# Shaping a Minibinder for a Velvet Domain-Containing Protein

The target is a velvet domain-containing protein from Helotiales.

Target sequence: MLNLAIHPPSRARPGVVLSMPVAARLTTEYNIFGELNHIWAVATLIHKDSGETLYNQLGGNPTDSAHPLPDTGSADRAYFYFPDLVIHEPGRYRIRITLMRMDYSQASSPDGVVTACEYVDTHSITVESGASTRVRPNAQERSFLRVLRDDGQPVPSF

Starting minibinder: MKVEYEIKKLTFDEDKERLIVEFEKPDGETGKIIVYLDDDGNPVAIVYDEDGNPFSKEELEEIDLRLLAYAFSKFRDIVKILKQ

Folding the sequences together gives this model.
């Protein structure tokens, strides 16, 4: 099951990296993660008012491969991290994180089969000039930021 | 990897409930993504080149993941509307 581990800010300035990075974590009982290098997450911008999916309007690096979580022997878990997302245009949006699996191993499936396993949407983000973007991560987010830092990921100072 | 594809046309086949995304690769070659629901109700995509051959493993590894995510998200939105 895909869940947000670090949430974006509710407000952002156009063209400025989001003041909170976005992270998702994946917990599963199924053996779909036997090959984590075939699992990606991709961030897509959704216009809140129209519900329109927007192509190529989310800046930064909106893709990540699955990273193993350094956990204590629980079910296979991974995270996806988006530290540098930018929204260029004023408006109201959600970010959709889509989990994808590319199946090209020894299966008899046709080449080019990709499965969208699940997705999660963030809360609304209001993007406007002059927005106050100071945020403070909650206790759960601070704990996860520590995990990311220990795994060598870039983590902003709060 | 950042390979930027351009969307040329979107077509939704209501009878078969399939989204067809026609695209152009940065080198000018075209292709299409067909998105549909598998028997378990999961969105799946097959990518074809200009000649109608499915993308190889190497081509899929270098595909613009943003285009795939867009195609899946758009398909999901259309199917949701059709279900009322």
């Amino acid at each position: 099951m895909l869940n947000l581990a670090i949430h974006p800010p509710s407000r952002a300035r156009p063209g400025v990296v989001l003041s909170m990075p976005v992270a998702a974590r994946l917990t599963t009982e199924y053996n779909i993660f036997g090959e984590l290098n075939h699992i990606w997450a991709v961030a897509t911008l959704i216009h809140k008012d129209s519900g329109e999916t927007l192509y190529n309007q989310l800046g930064g690096n909106p893709t990540d491969s699955a990273h193993p979580l350094p956990d204590t022997g629980s079910a296979d878990r991974a995270y996806f991290y988006f530290p540098d997302l930018v929204i260029h245009e004023p408006g109201r949006y959600r970010i959709r994180i889509t989990l994808m699996r590319m199946d090209y191993s020894q299966a008899s499936s046709p080449d080019g089969v990709v499965t969208a396993c699940e997705y999660v949407d963030t809360h609304s983000i209001t993007v406007e000039s002059g927005a106050s973007t100071r945020v403070r991560p909650n206790a759960q987010e601070r704990s996860f930021l520590r995990v990311l830092r220990d795994d060598g990921q870039p983590v902003p100072s709060f | 990897m950042k390979v930027e594809y351009e969307i040329k046309k979107l077509t939704f086949d209501e009878d078969k409930e399939r989204l067809i995304v026609e695209f152009e690769k940065p080198d000018g070659e075209t292709g299409k993504i067909i998105v549909y629901l598998d028997d378990d109700g999961n969105p799946v995509a097959i990518v074809y080149d200009e000649d109608g051959n499915p993308f190889s493993k190497e081509e899929l590894e270098e595909i613009d993941l943003r285009l795939l995510a867009y195609a899946f998200s758009k398909f999901r939105d259309i199917v949701k509307i059709l279900k009322q």

Structures and outcomes alike were computed from modelled interfaces, not measured in an experiment.

## Helix 2 and the pairing strand

The first variant joined I63L + R76N. It ranked better than the starting design and became the working design. Binder position 63, in a loop, had only grazed the target's Met102, and as leucine it had no steady contact. Position 76 lies on helix 2, where Arg76 had packed on the target's Tyr119 but sat close to the target's Arg96, another positive charge. Asn76 kept the packing and added a hydrogen bond to Tyr119, which the binder's Lys80 now bonded as well. Leu68 lost its packing on Met100. Relief of the charge repulsion may explain the gain, though the two swaps were not separated.

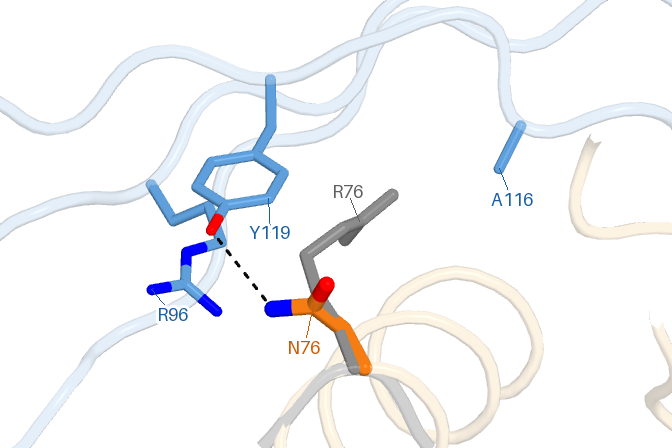
R76N on the binder, with the old side chain in gray, the new one in orange and the target's Arg96, Ala116 and Tyr119 in blue. Dashes in these pictures mark polar contacts in a single prediction; some don't hold up in repeat predictions, and the text doesn't count them.

The next variant carried E4D + A45E. It ranked far worse, so the working design was unchanged. Position 4, in a loop, lay at the edge of contact with the target's Asn56. Position 45 is on strand 4, where the binder's backbone pairs with the backbone of the target's Val114. The model found no dependable placement for this variant, so there are no new contacts to compare. One possible reason is that glutamate brings both bulk and charge to a spot that had held a small alanine.

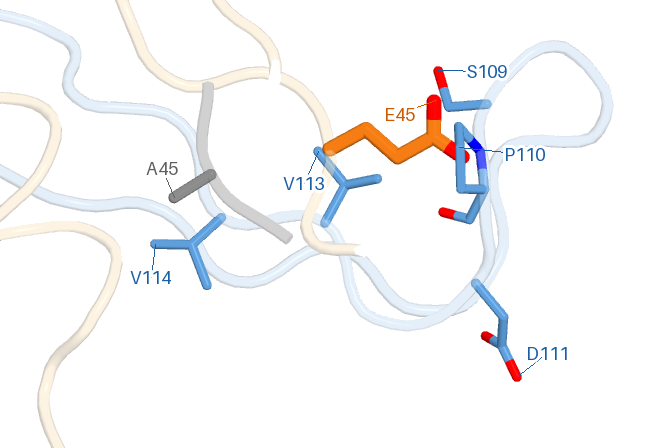
A45E laid onto the earlier design's pose, near the target's Ser109, Pro110, Asp111, Val113 and Val114.

## Where the two helices meet the target

Four swaps came next: A45G + K57P + L65Q + R66Q. Together they ranked better, and all four were carried forward. Gly45 kept the backbone pairing with Val114. On helix 1, Lys57 had packed on the target's Tyr104, while Pro57 reached Met102, Tyr104 and Gly112. On helix 2, Gln65 gave up Met102 but still packed on Trp40, Val42 and Thr63, and it gained a hydrogen bond to Trp40. Arg66 had bonded Asn56; Gln66 bonded the backbone of Ala43 instead and packed on Tyr55 and Pro62. The likeliest common thread is that uncharged side chains suit this surface, but no single swap can take the credit.

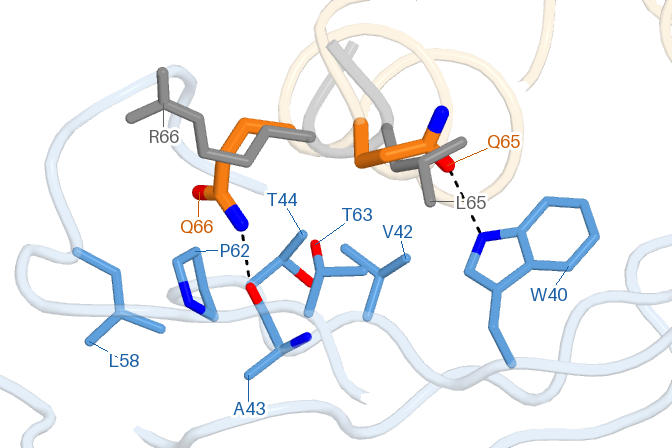
L65Q and R66Q on helix 2, with the target's Trp40, Val42, Ala43, Thr44, Leu58, Pro62 and Thr63.

Y5K + P57N + L67F + Y70G followed. This variant ranked far worse and was set aside. In the working design, the backbone of loop residue Tyr5 bonds the target's Tyr55; with Lys5 that contact disappeared. Asn57 held on to Met102 but lost Tyr104 and Gly112. Phe67, on helix 2, packed on Tyr55 just as Leu67 had. Tyr70, also on helix 2, had packed on Thr53 and Tyr55, and Gly70 left only a faint touch there. Loss of the broad aromatic ring at position 70 probably contributed, alongside the other losses.

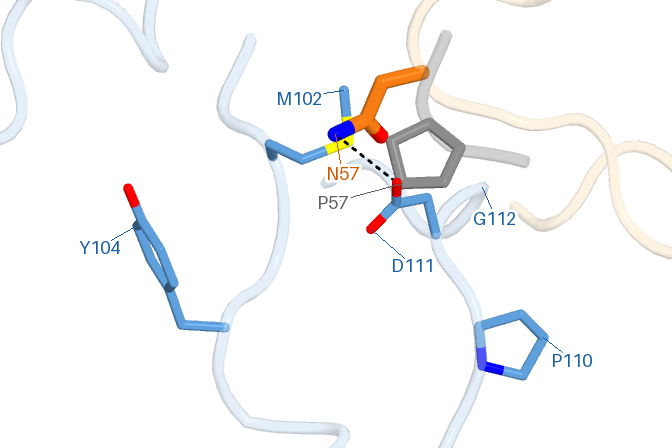
P57N on helix 1, with the target's Met102, Tyr104, Pro110, Asp111 and Gly112.

## Strand 4 and the core of the helices

I46N + L67Q was tried next, and it was predicted to impair binding severely. The working design stood. Ile46, on strand 4, packs on the target's Val113, and Leu67 packs on Tyr55. With both replaced, the modelled complex no longer settled into a trustworthy arrangement. Both swaps put a polar side chain where a greasy one had been packing, which is a plausible cause, though the pair cannot be divided.

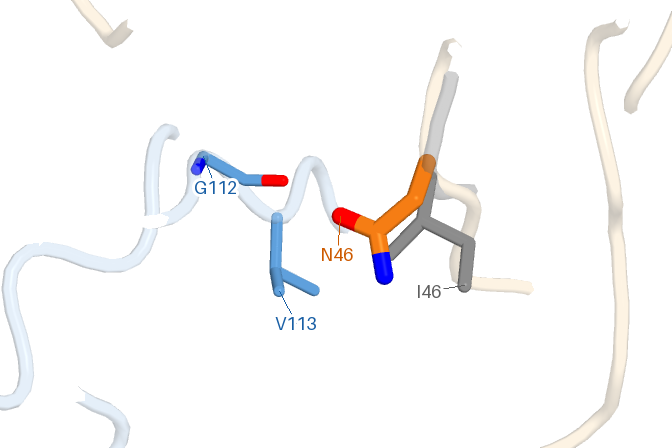
I46N laid onto the earlier design's pose, beside the target's Gly112 and Val113.

The variant E4I + Q65Y + L67F + K80R also ranked far worse and was not kept. Glu4 had both bonded and packed on the target's Asn56; Ile4 only packed. Tyr65 lost the hydrogen bond to Trp40 and the contact with Val42, though it still packed on Trp40 and Thr63. Phe67 again matched leucine's contact with Tyr55. Arg80, near the end of helix 2, kept the bond to Tyr119 but came close to the target's Arg96. Elsewhere, Pro57 lost Met102 and Gly112. Like charges at position 80 may have added to the cost, but four swaps share the result.

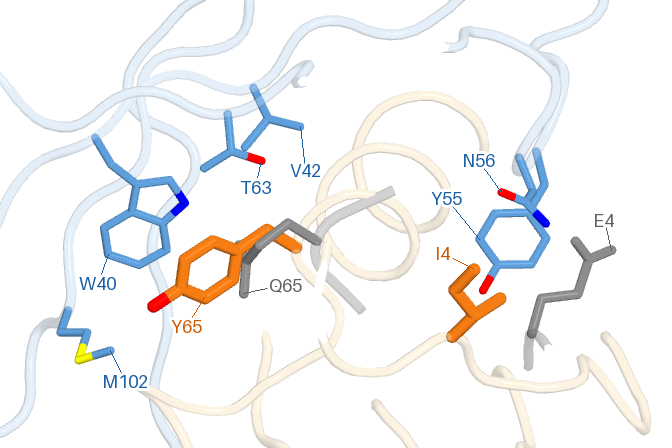
E4I and Q65Y, with the target's Trp40, Val42, Tyr55, Asn56, Thr63 and Met102.

L60W + L67Y + L68M + K80E came after that. It ranked far worse, and the working design remained in place. Leu60, on helix 1, packs on the target's Met102, Gly112, Val113 and Val114; Trp60 kept only Met102 and Val114. Tyr67 still packed on Tyr55. Met68 made only a marginal approach to Met100 and Val114, whereas Leu68 had packed on Val114. Glu80 lost the bond to Tyr119. The backbone bonds from Tyr5 and Pro43 vanished too. Perhaps the larger tryptophan was hard to fit without disturbing its neighbors.

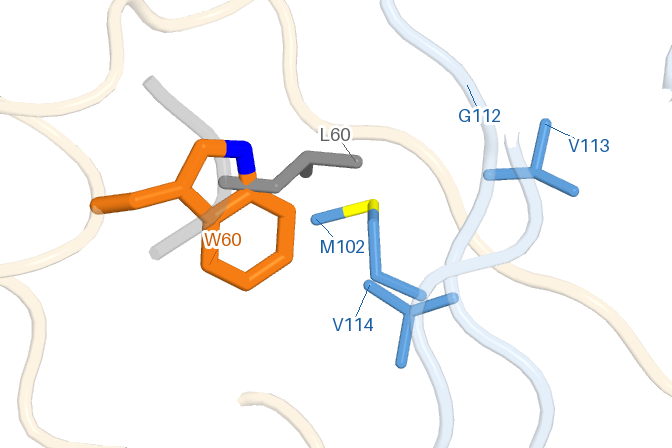
L60W on helix 1, with the target's Met102, Gly112, Val113 and Val114.

## The strand edge and the far end of helix 2

P43Q + S56T ranked about level with the working design, and neither swap was adopted. Position 43, on strand 4, pairs backbone to backbone with the target's Ala116, and Gln43 kept that pairing. Position 56, in a loop, stayed at the fringe near Pro110 and Gly112. Val44 lost its packing on Thr115. Since the main contact at 43 runs through the backbone, the side chain there may matter little in this pairing.

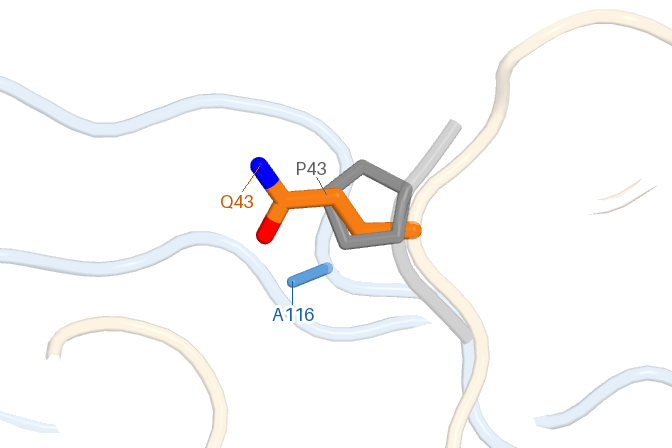
P43Q on strand 4, with the target's Ala116.

Next came F55H + E61V + S73Q + N76I, which ranked worse and was dropped. His55, in a loop, lost the backbone pairing with the target's Gly112. Position 61, on helix 1, was peripheral before and after. On helix 2, Ser73 had bonded both Thr53 and Arg96; Gln73 packed on both but bonded only Arg96. Ile76 had no steady contact, whereas Asn76 had bonded Tyr119. Isoleucine's side chain cannot form hydrogen bonds, which probably accounts for part of the drop.

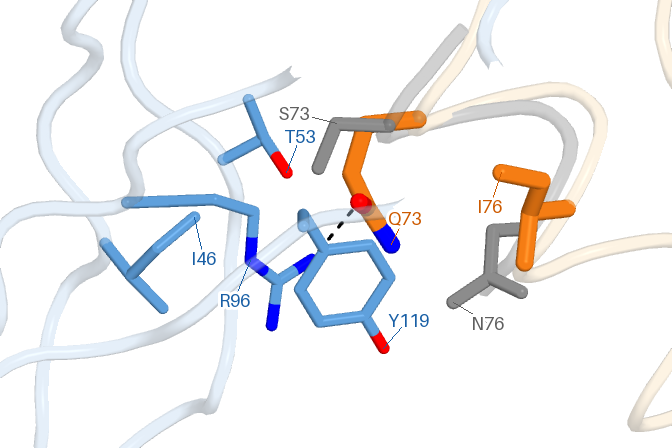
S73Q and N76I on helix 2, with the target's Ile46, Thr53, Arg96 and Tyr119.

P43I + D64F + L67I + N76F was predicted to impair binding badly, leaving the working design as it was. Before the change, Pro43 paired with Ala116, loop residue Asp64 bonded and packed on Tyr55, Leu67 packed on Tyr55, and Asn76 bonded Tyr119. The model gave no reliable pose afterward, so which contacts failed is unknown. Phenylalanine's side chain cannot replace the hydrogen bonds at 64 and 76, a reasonable suspicion but not a proven cause.

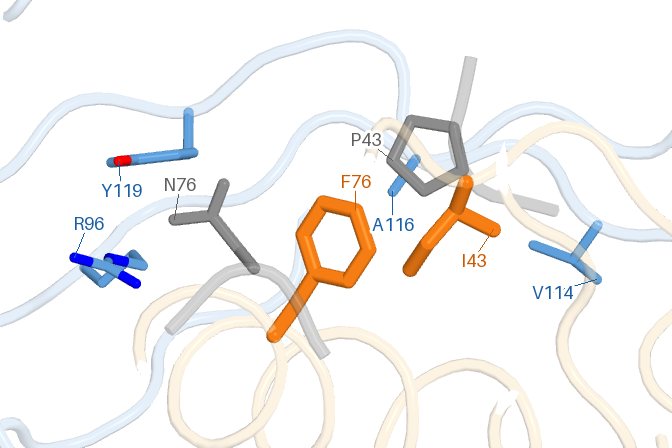
P43I and N76F laid onto the earlier design's pose, near the target's Arg96, Val114, Ala116 and Tyr119.

## The Asn56 corner and the middle of helix 2

E4Y + E62F made next to no difference to the ranking, and the working design was retained. Tyr4 gave up glutamate's hydrogen bond to the target's Asn56 but still packed on it. Position 62, on helix 1, had no steady target contact with either residue. Continued packing by the tyrosine may have offset the lost bond.

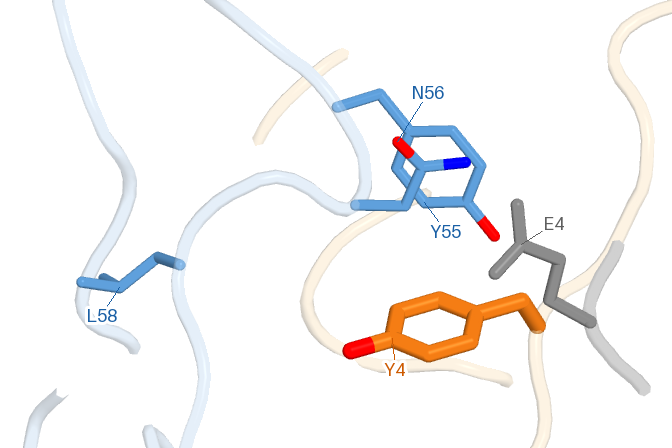
E4Y in the binder's loop, with the target's Tyr55, Asn56 and Leu58.

E62F returned in E62F + A69V, which ranked worse and was not carried forward. Position 62 again touched nothing. Ala69, on helix 2, packs on the target's Val42; Val69 reached Thr44 and Thr98 as well. Yet Pro43 lost its pairing with Ala116, Val44 lost Thr115, and Pro57 lost Gly112. The bulkier side chain may have gained its own contacts at the expense of others.

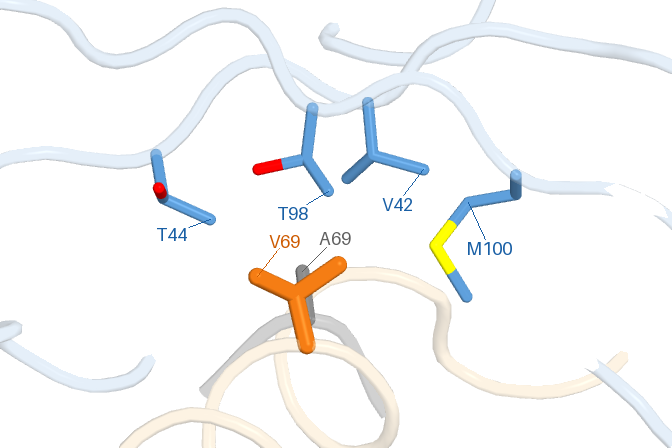
A69V on helix 2, with the target's Val42, Thr44, Thr98 and Met100.

G45S + Q65S ranked far worse, so the working design held. Ser45 preserved the backbone pairing with Val114. Ser65 packed only on Val42, losing both the bond to Trp40 and the packing on Trp40 and Thr63. Leu60 also lost Val113. Serine is probably too short to do glutamine's work at 65, although a cost from Ser45 cannot be excluded.

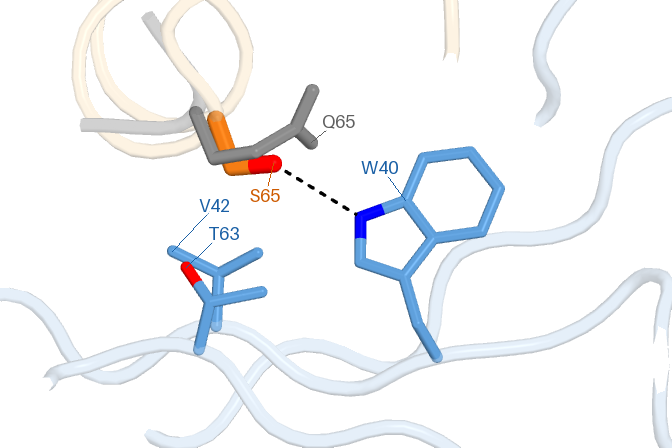
Q65S on helix 2, with the target's Trp40, Val42 and Thr63.

P57E + A69L likewise ranked far worse and was discarded. Glu57 found a new hydrogen bond to the target's His38 and kept Met102, but lost Tyr104 and Gly112. Leu69 spread over Val42, Thr44, Thr98 and Met100. Meanwhile the pairing at Pro43 and the packing of Val44 on Thr115 and Leu60 on Val113 were lost. As with valine, extra size at 69 may have upset the surrounding fit.

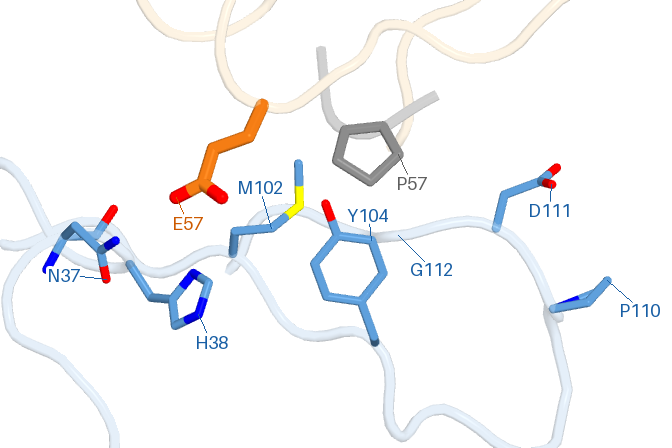
P57E on helix 1, with the target's Asn37, His38, Met102, Tyr104, Pro110, Asp111 and Gly112.

Q66Y + L68Y ranked far worse, and the working design was left alone. Gln66 bonds the backbone of the target's Ala43 and packs on Tyr55 and Pro62; Leu68 packs on Val114. No dependable pose emerged with the two tyrosines, so the contacts cannot explain the result. Two added rings may simply be too bulky here.

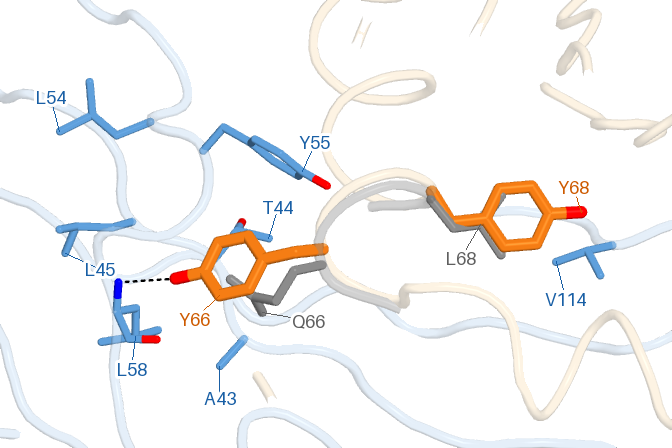
Q66Y and L68Y laid onto the earlier design's pose, with the target's Ala43, Thr44, Leu45, Leu54, Tyr55, Leu58 and Val114.

## The finished interface

The best design was therefore the one carrying I63L, R76N, A45G, K57P, L65Q and R66Q. It ranked far better than the starting design, with a confidently modelled interface.

Final design: MKVEYEIKKLTFDEDKERLIVEFEKPDGETGKIIVYLDDDGNPVGIVYDEDGNPFSPEELEELDQQLLAYAFSKFNDIVKILKQ

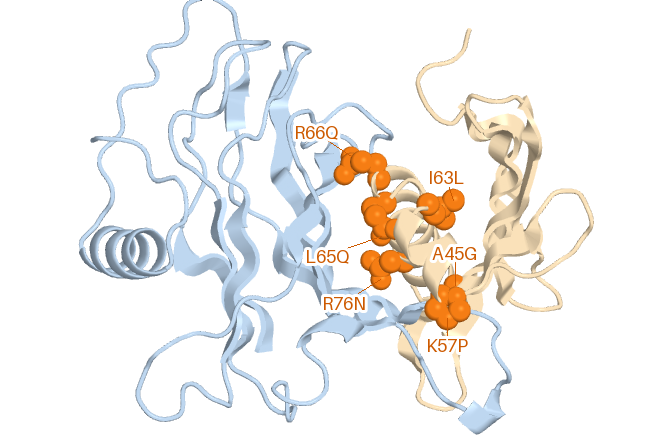
The whole final complex, with the target in pale blue, the binder in pale orange and the side chains that differ from the start as orange spheres.

## What this target wants from a binder

The predictions favor a strand that pairs with the target's Val114 and Ala116, flanked by two helices. At 45, a small residue looks safest: glycine came through in a better-ranked group, while glutamate and serine appeared in poor pairs. Hydrophobic residues suit 46, 60 and 68. Proline is favored at 57, where asparagine and glutamate each lost contacts.

On helix 2, glutamine at 65 is long enough to pack and bond at Trp40; tyrosine and serine lost that bond. Glutamine also served well at 66. Alanine at 69 looks preferable to valine or leucine, and the case against valine is fairly good, because its partner swap touched nothing. Tyr70 and Ser73 serve the Thr53 region, and Asn76 and Lys80 bond Tyr119. Leucine remains the choice at 67, but its replacements always came with other swaps, and several kept its contact.

Positions 4 and 43 appear more forgiving, since E4Y and P43Q each sat in a neutral pair. The things to avoid are positive charge near Arg96, extra bulk along the packed face of helix 2, and the loss of hydrogen bonds to Trp40 and Tyr119. Most of these lessons come from combined swaps, so they are best treated as predictions to test one position at a time.